User: What chemical problem does this site on the DUF4242 domain-containing protein from Gulbenkiania pose for a minibinder?

Target sequence: MPLTLYVYFKLDETEPALIGSLADLTVAMQEDLAGSATCTRQALLRRRDDALTWMEIYEGIVDAEQFRSVLAEARSRYGLDRFGLIRHEEWFQPL

Starting binder sequence: RELIRRSTSEDYPMAREKGRPIGNEYPYTLVVRADPKRAKAIVKSLGIPFLVLLASSSEESAASFFFRTEADQDRAVERLEELVEEEEAAQ

Here is the predicted structure of the unmutated complex.
Amino acid sequence: MPLTLYVYFKLDETEPALIGSLADLTVAMQEDLAGSATCTRQALLRRRDDALTWMEIYEGIVDAEQFRSVLAEARSRYGLDRFGLIRHEEWFQPL
Amino acid sequence: RELIRRSTSEDYPMAREKGRPIGNEYPYTLVVRADPKRAKAIVKSLGIPFLVLLASSSEESAASFFFRTEADQDRAVERLEELVEEEEAAQ
Repeated sequence: MPLTLYVYFKLDETEPALIGSLADLTVAMQEDLAGSATCTRQALLRRRDDALTWMEIYEGIVDAEQFRSVLAEARSRYGLDRFGLIRHEEWFQPL
Repeated sequence: RELIRRSTSEDYPMAREKGRPIGNEYPYTLVVRADPKRAKAIVKSLGIPFLVLLASSSEESAASFFFRTEADQDRAVERLEELVEEEEAAQ
């Protein structure tokens, strides 16, 4: 019924200040997305045993193609494409 | 397809408003989708201030460079285009 999107990527080396900037921009974008009601929950996580692997989680998605477009536009507005991330996306649905 | 992509935070108002001071001091960005370690060595050899982020997966890698000025970004672009061209010719 509602869909969940996991977005994950790996950093090999980065300046601590860039890590902070990336996190702040991502969280700000997620707060903007929450206001648009295109998903019901958003989170930014890092792997417990690998601090350089991050995960964005988006839950309560009704229309996957619409959300992919909304997310891409939001990333552009927040300048997140400047970080050259290699993002992997996985879509899940309820059993 | 685009091995070298340039941008600036001045084109992204939300990045300027919500970004940390470092984003405002290093607004000129260059994403290089080639050998990131060699790209980093080349940029470092220019002797200009920069910040770097490296990213990878099993199939590709990239380096993102953040510069203080457009002139420094231009210098890096010119030098890295030569590298990419040489690497493609050697393969």

Advisor: The binder has to satisfy backbone hydrogen bonds, acidic side chains and greasy surface side by side. The target offers a strand edge and loop from K10 to E15, with hydrophobic L11, L18 and F83 nearby and R77, Y78 and R82 along a helix. The starting binder pairs its third strand with that edge. All structures and changes in binding here are computed, not measured.

User: What happens with R5F in the binder's first strand, M14S in its first helix and S57Y in a loop?

Advisor: Predicted binding is about the same, so the starting design stays. F5 gives up the arginine's hydrogen bond to the target's D81 backbone, and S14 keeps contact with Y78 but not R77. Y57 lies against the target's I86 and H88, which serine only grazes. Gains and losses may cancel.

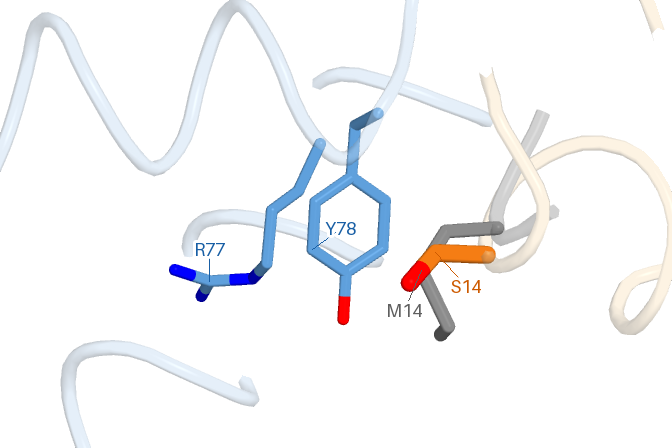
M14S beside the target's R77 and Y78, with the old side chain gray, the new one orange and target residues blue. The close-ups each come from a single predicted structure, whose polar contacts are dashed; the description keeps to bonds found in a majority of the models.

User: And L51M, V52R and L53A, all in the binder's third strand?

Advisor: Again predicted binding hardly moves, and none is kept. M51 retains the leucine's contacts with the target's E15 and L18 and adds A17. R52 keeps the backbone pairing with E15 and forms a salt bridge with E13, while A53 no longer reaches L11. The new contacts could be offsetting the lost packing.

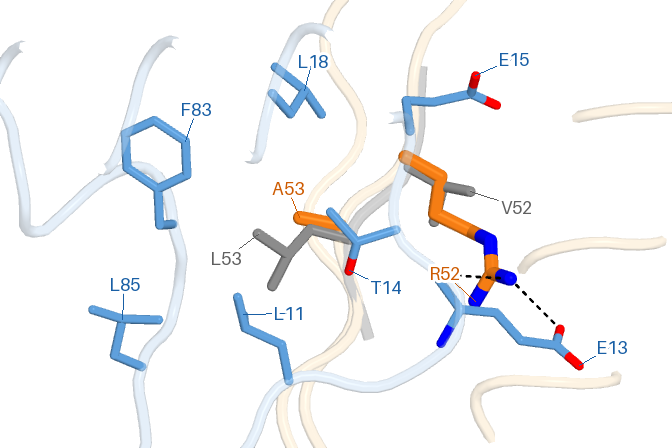
L53A and V52R with the target's L11, E13, T14 and E15.

User: What about L51K and L53D in that strand, with F66H in the next?

Advisor: Predicted binding is much weaker, and the binder cannot be placed reliably. In the starting design, L51 and F66 cover the target's L18, F66 also meets F83, and L53 sits against L11. Charged or polar groups probably suit this greasy patch poorly, though no single replacement can be blamed.

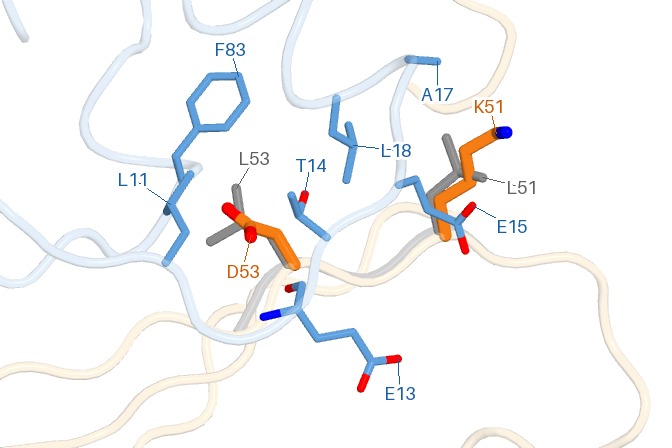
L53D and L51K laid onto the earlier design's pose, near the target's L11, T14, E15 and L18.

User: What does V52A in the third strand do alone?

Advisor: It makes predicted binding stronger, and this becomes the best design so far. Alanine pairs with the target's E15 backbone just as valine does. Elsewhere, the binder's Y26 and T29 gain hydrogen bonds to R82, while S56 loses its bonds to K10 and D12. The smaller side chain may let the binder settle differently, but the local contacts do not explain the gain.

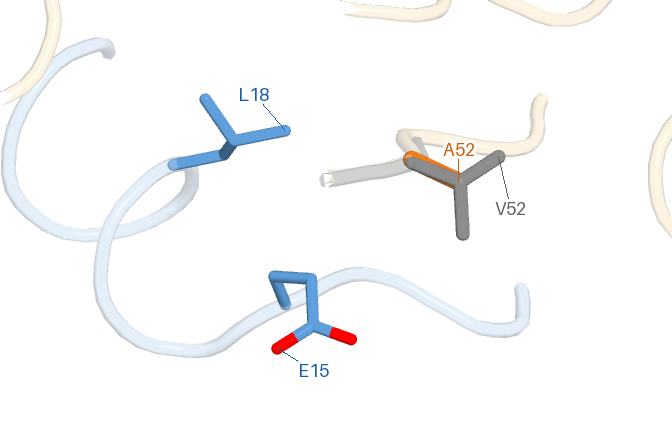
V52A next to the target's E15 and L18.

User: With A52 in place, how do Y26R in a loop and L53W and L54N in the third strand fare?

Advisor: This design has much weaker predicted binding and no trustworthy placement on the target. Beforehand, Y26 bonds through its backbone to the target's R82, L53 nestles among L11, T14, F83 and L85, and L54 pairs with D12 and E13. Tryptophan may be too bulky there, and asparagine favors strands less than leucine, but the effects cannot be separated.

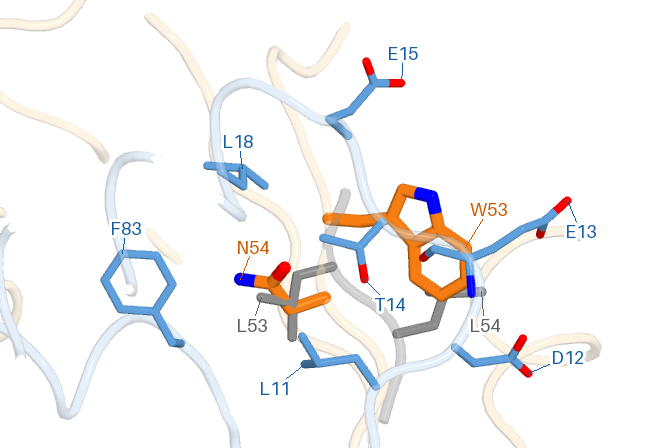
L53W and L54N laid onto the earlier design's pose, along the target's L11 to E15 and F83.

User: What about K18L in the binder's first helix?

Advisor: Predicted binding is stronger, so K18L joins V52A in the best design so far. Lysine lies against the target's L25 and A28, and leucine keeps the L25 contact. An uncharged, greasy side chain plausibly suits this nonpolar surface better. Farther away, the binder's S56 regains its hydrogen bond to D12.

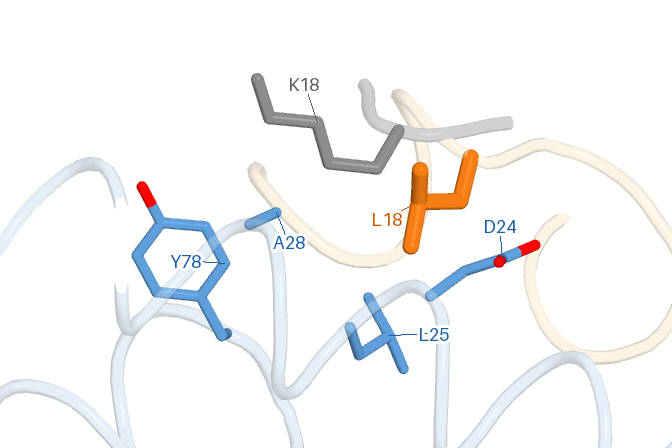
K18L near the target's D24, L25, A28 and Y78.

User: And L53K, back in the third strand?

Advisor: Weaker binding is predicted, so leucine stays. L53 contacts the target's L11, T14, L18 and F83, whereas lysine keeps T14 and F83 and adds L85 but loses L11 and L18. Its carbon chain can mimic some of the packing, but bringing a charge among these hydrophobic residues is probably costly.

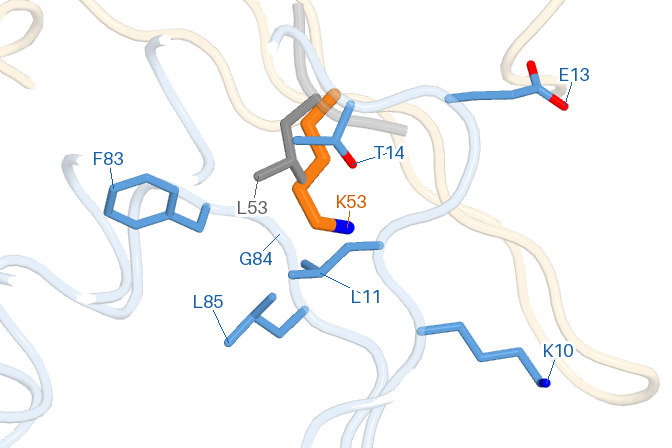
L53K among the target's L11, T14, F83 and L85.

User: How does S56K, in the loop after that strand, compare?

Advisor: It leaves predicted binding essentially unchanged and is set aside. Serine's hydrogen bond to the target's D12 gives way to backbone pairing with K10 and contact with K10 and D12. That looks like an even trade.

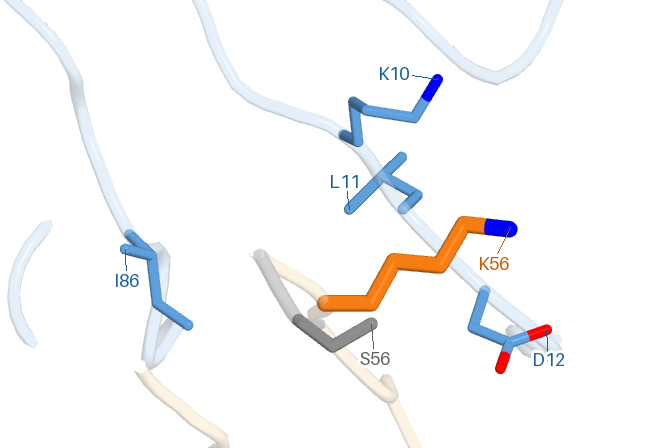
S56K beside the target's K10 and D12.

User: What about S56E and S57L in that loop, with A62F in the fourth strand?

Advisor: Together they make predicted binding much weaker. L57 reaches the target's Y8 and I86, and F62 presses against G84 and I86, where alanine makes only slight contact. E56 pairs with the K10 backbone but puts a negative charge near D12. Repulsion is a plausible cause, though crowding by the larger side chains could also contribute.

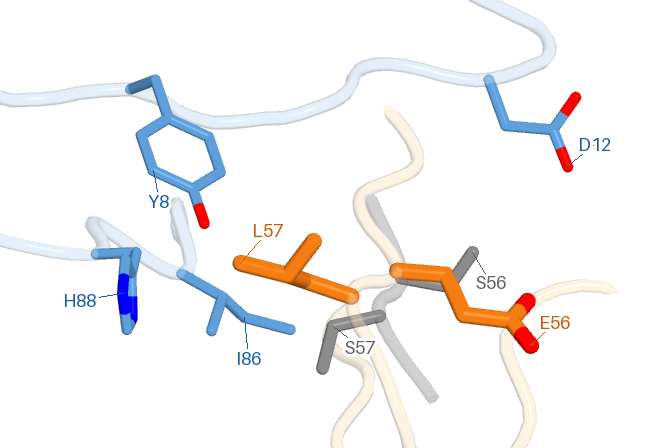
S57L and S56E with the target's Y8, D12, I86 and H88.

User: What does M14L do in the first helix?

Advisor: There is no clear change in predicted binding, so it is not adopted here. Leucine rests against the target's R77 and Y78 as methionine does, one hydrophobic side chain standing in for another.

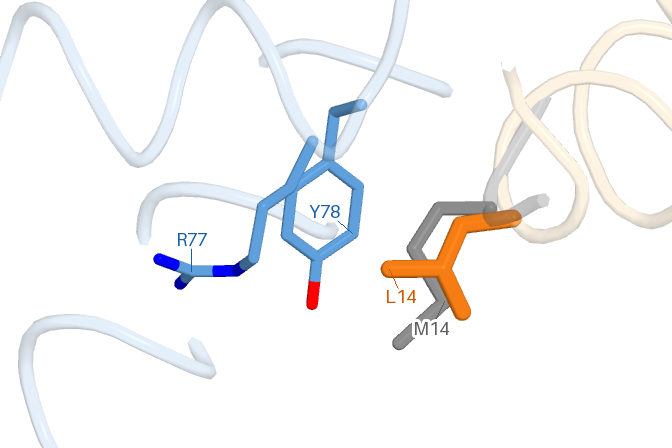
M14L against the target's R77 and Y78.

User: And S57D in the loop?

Advisor: Predicted binding stays level, and serine remains. Aspartate turns a glancing contact with the target's H88 into a hydrogen bond, while the binder's L54 loses its backbone bond to T14. A new polar contact may earn little when water can satisfy the same groups.

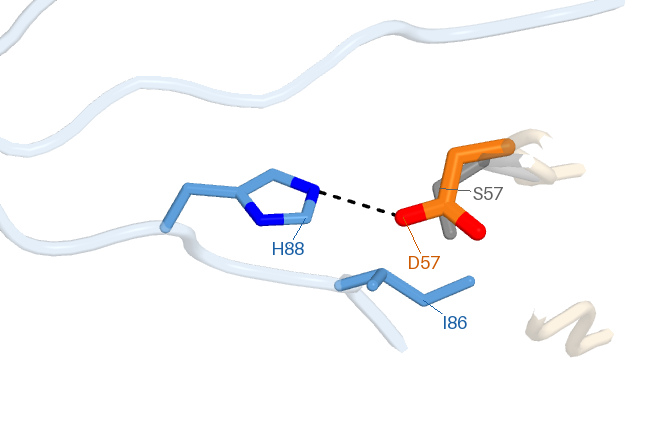
S57D near the target's I86 and H88.

User: What if S9A, in a binder loop, is combined with M14L and S56K?

Advisor: Predicted binding is stronger, and all three pass into the best design so far. A9, like serine, only brushes the target's R82. L14 holds R77 and Y78, and K56 trades the D12 hydrogen bond for pairing with K10. The binder also gains contacts from A15 to Y78 and A55 to I86, plus a salt bridge from K37 to D12. M14L and S56K are each neutral alone, but S9A is never tested alone, so the gain could come from it or from the combination.

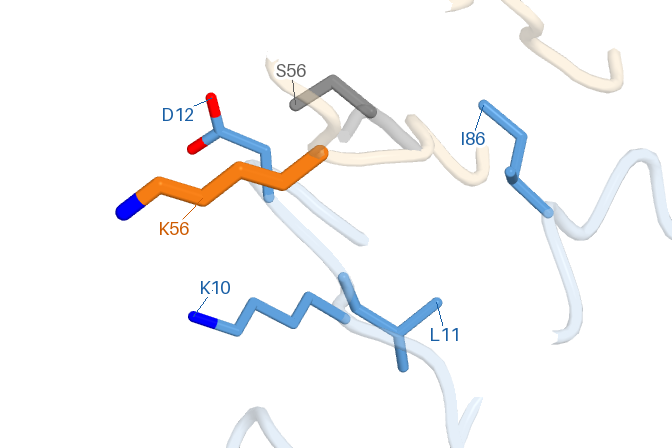
S56K with the target's K10, L11, D12 and I86.

User: How about R79A in the binder's fourth helix?

Advisor: It makes no appreciable difference to predicted binding and is left out. Neither arginine nor alanine has a lasting contact with the target.

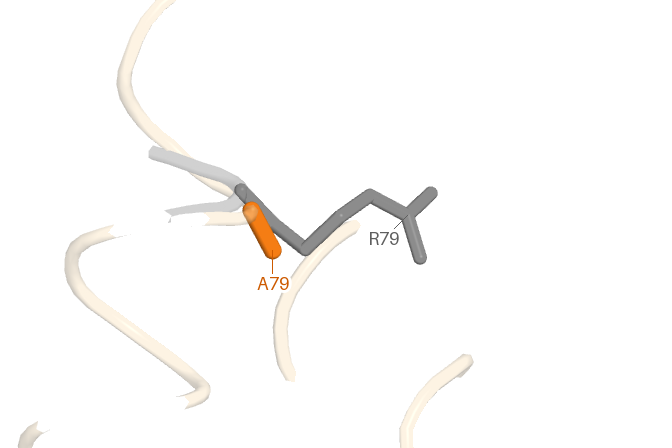
R79A, with no target residue close enough to be drawn.

User: And P36S and S45E in the third helix, with S58E in a loop?

Advisor: Predicted binding is much as before, so none is retained. These positions make no consistent target contact before or after. Elsewhere, the binder's R33 bonds to the target's L85 backbone, A55 shifts from I86 to L85, and S57 loses contact with I86.

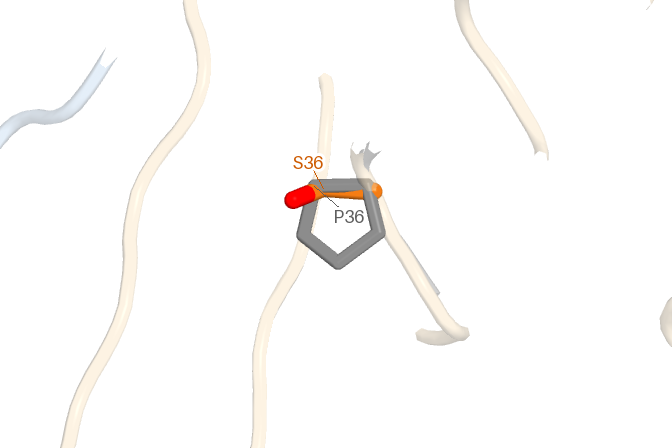
P36S from the triple replacement, with no target residue near enough to show.

User: What does P36S do by itself?

Advisor: It too leaves predicted binding about the same, and proline stays. Position 36 still does not engage the target, yet the same shift from I86 toward L85 appears, so that rearrangement needs neither glutamate.

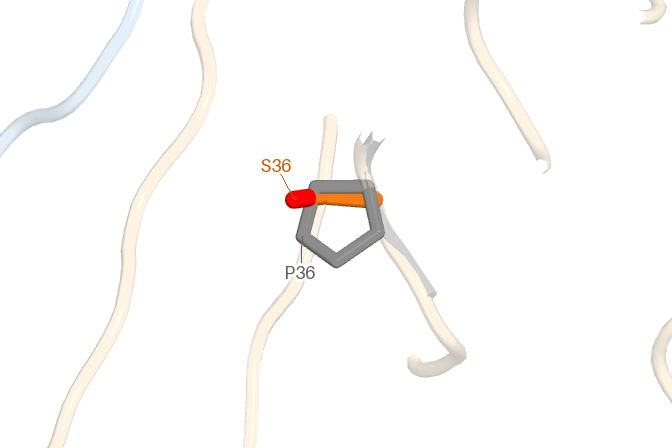
P36S alone, with no target residue in drawing range.

User: What about L51Y in the third strand?

Advisor: Predicted binding becomes much weaker. Tyrosine keeps the leucine's contacts with the target's E15 and L18 and adds A17, but the binder loses the A15 contact with Y78 and the K37 salt bridge to D12. Methionine reaches the same residues in an earlier design without a net penalty, so the rigid ring may be nudging the binder out of position.

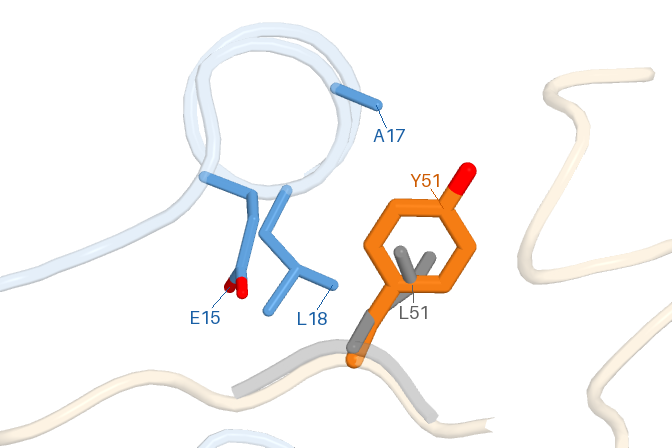
L51Y beside the target's E15, A17 and L18.

User: And K37R in the third helix?

Advisor: Predicted binding holds steady, so lysine is kept. Arginine preserves the salt bridge to the target's D12 and adds one to E13, while the binder's S64 loses its bond to the R82 backbone. Either positive side chain seems adequate beside these acids.

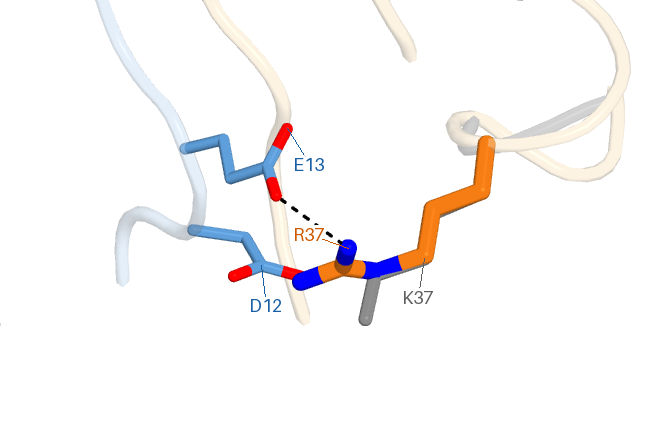
K37R facing the target's D12 and E13.

User: How does L51H in the third strand fare?

Advisor: Much weaker binding is predicted. Histidine still contacts the target's E15 and L18 and even hydrogen bonds to E15, but the binder's A15 loses Y78 and its I22 loses a backbone bond to R82. As with tyrosine, a stiff ring bearing a polar group seems to fit here less well than leucine.

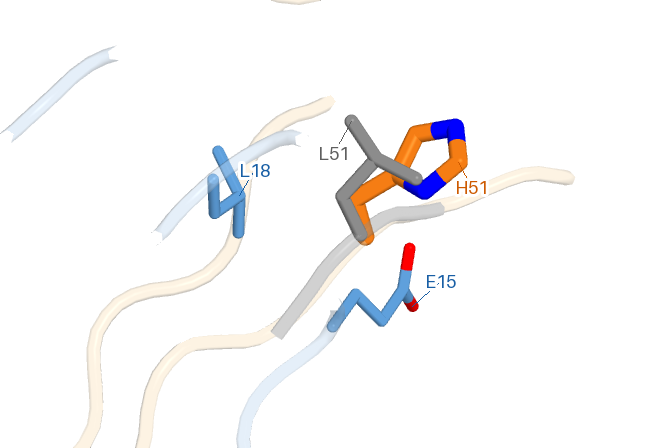
L51H next to the target's E15 and L18.

User: Which design is best overall, and what does this target want?

Advisor: The best carries S9A, M14L, K18L, V52A and S56K. Its predicted binding is much stronger than the starting design's, and its modelled interface is confident.

Final binder sequence: RELIRRSTAEDYPLARELGRPIGNEYPYTLVVRADPKRAKAIVKSLGIPFLALLAKSSEESAASFFFRTEADQDRAVERLEELVEEEEAAQ

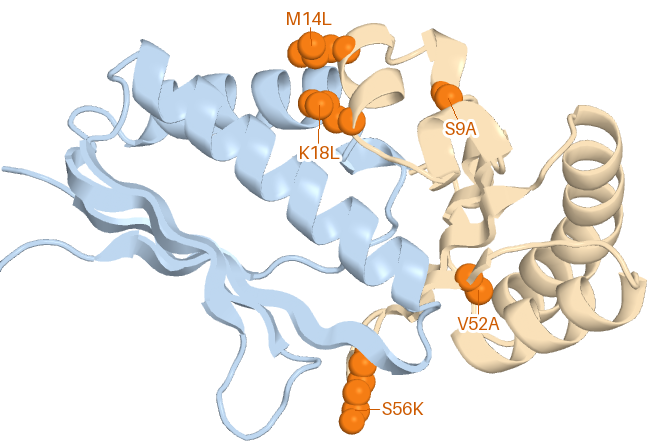
The whole final complex, with the target pale blue, the binder pale orange and the side chains that differ from the start as orange spheres.

The predictions favor backbone pairing from binder positions 52, 54 and 56 to the target's edge between K10 and E15, with a small alanine at 52. They favor hydrophobic cover for the target's L11, L18 and F83, supplied by the binder's L51, L53 and F66, although F66 is never varied alone. They also favor leucine over lysine at binder position 18, which in the final design joins L14 and A15 against the target's Y78. The binder's T29 and S64 supply hydrogen bonds around the target's R82, and positive side chains at 37 and 40 meet D12 and E13.

The predictions argue against tyrosine or histidine at binder position 51, a charge at 53 and, less certainly, an acid at 56 beside the target's D12. Extra polar contacts from positions 37 and 57 bring no clear predicted gain.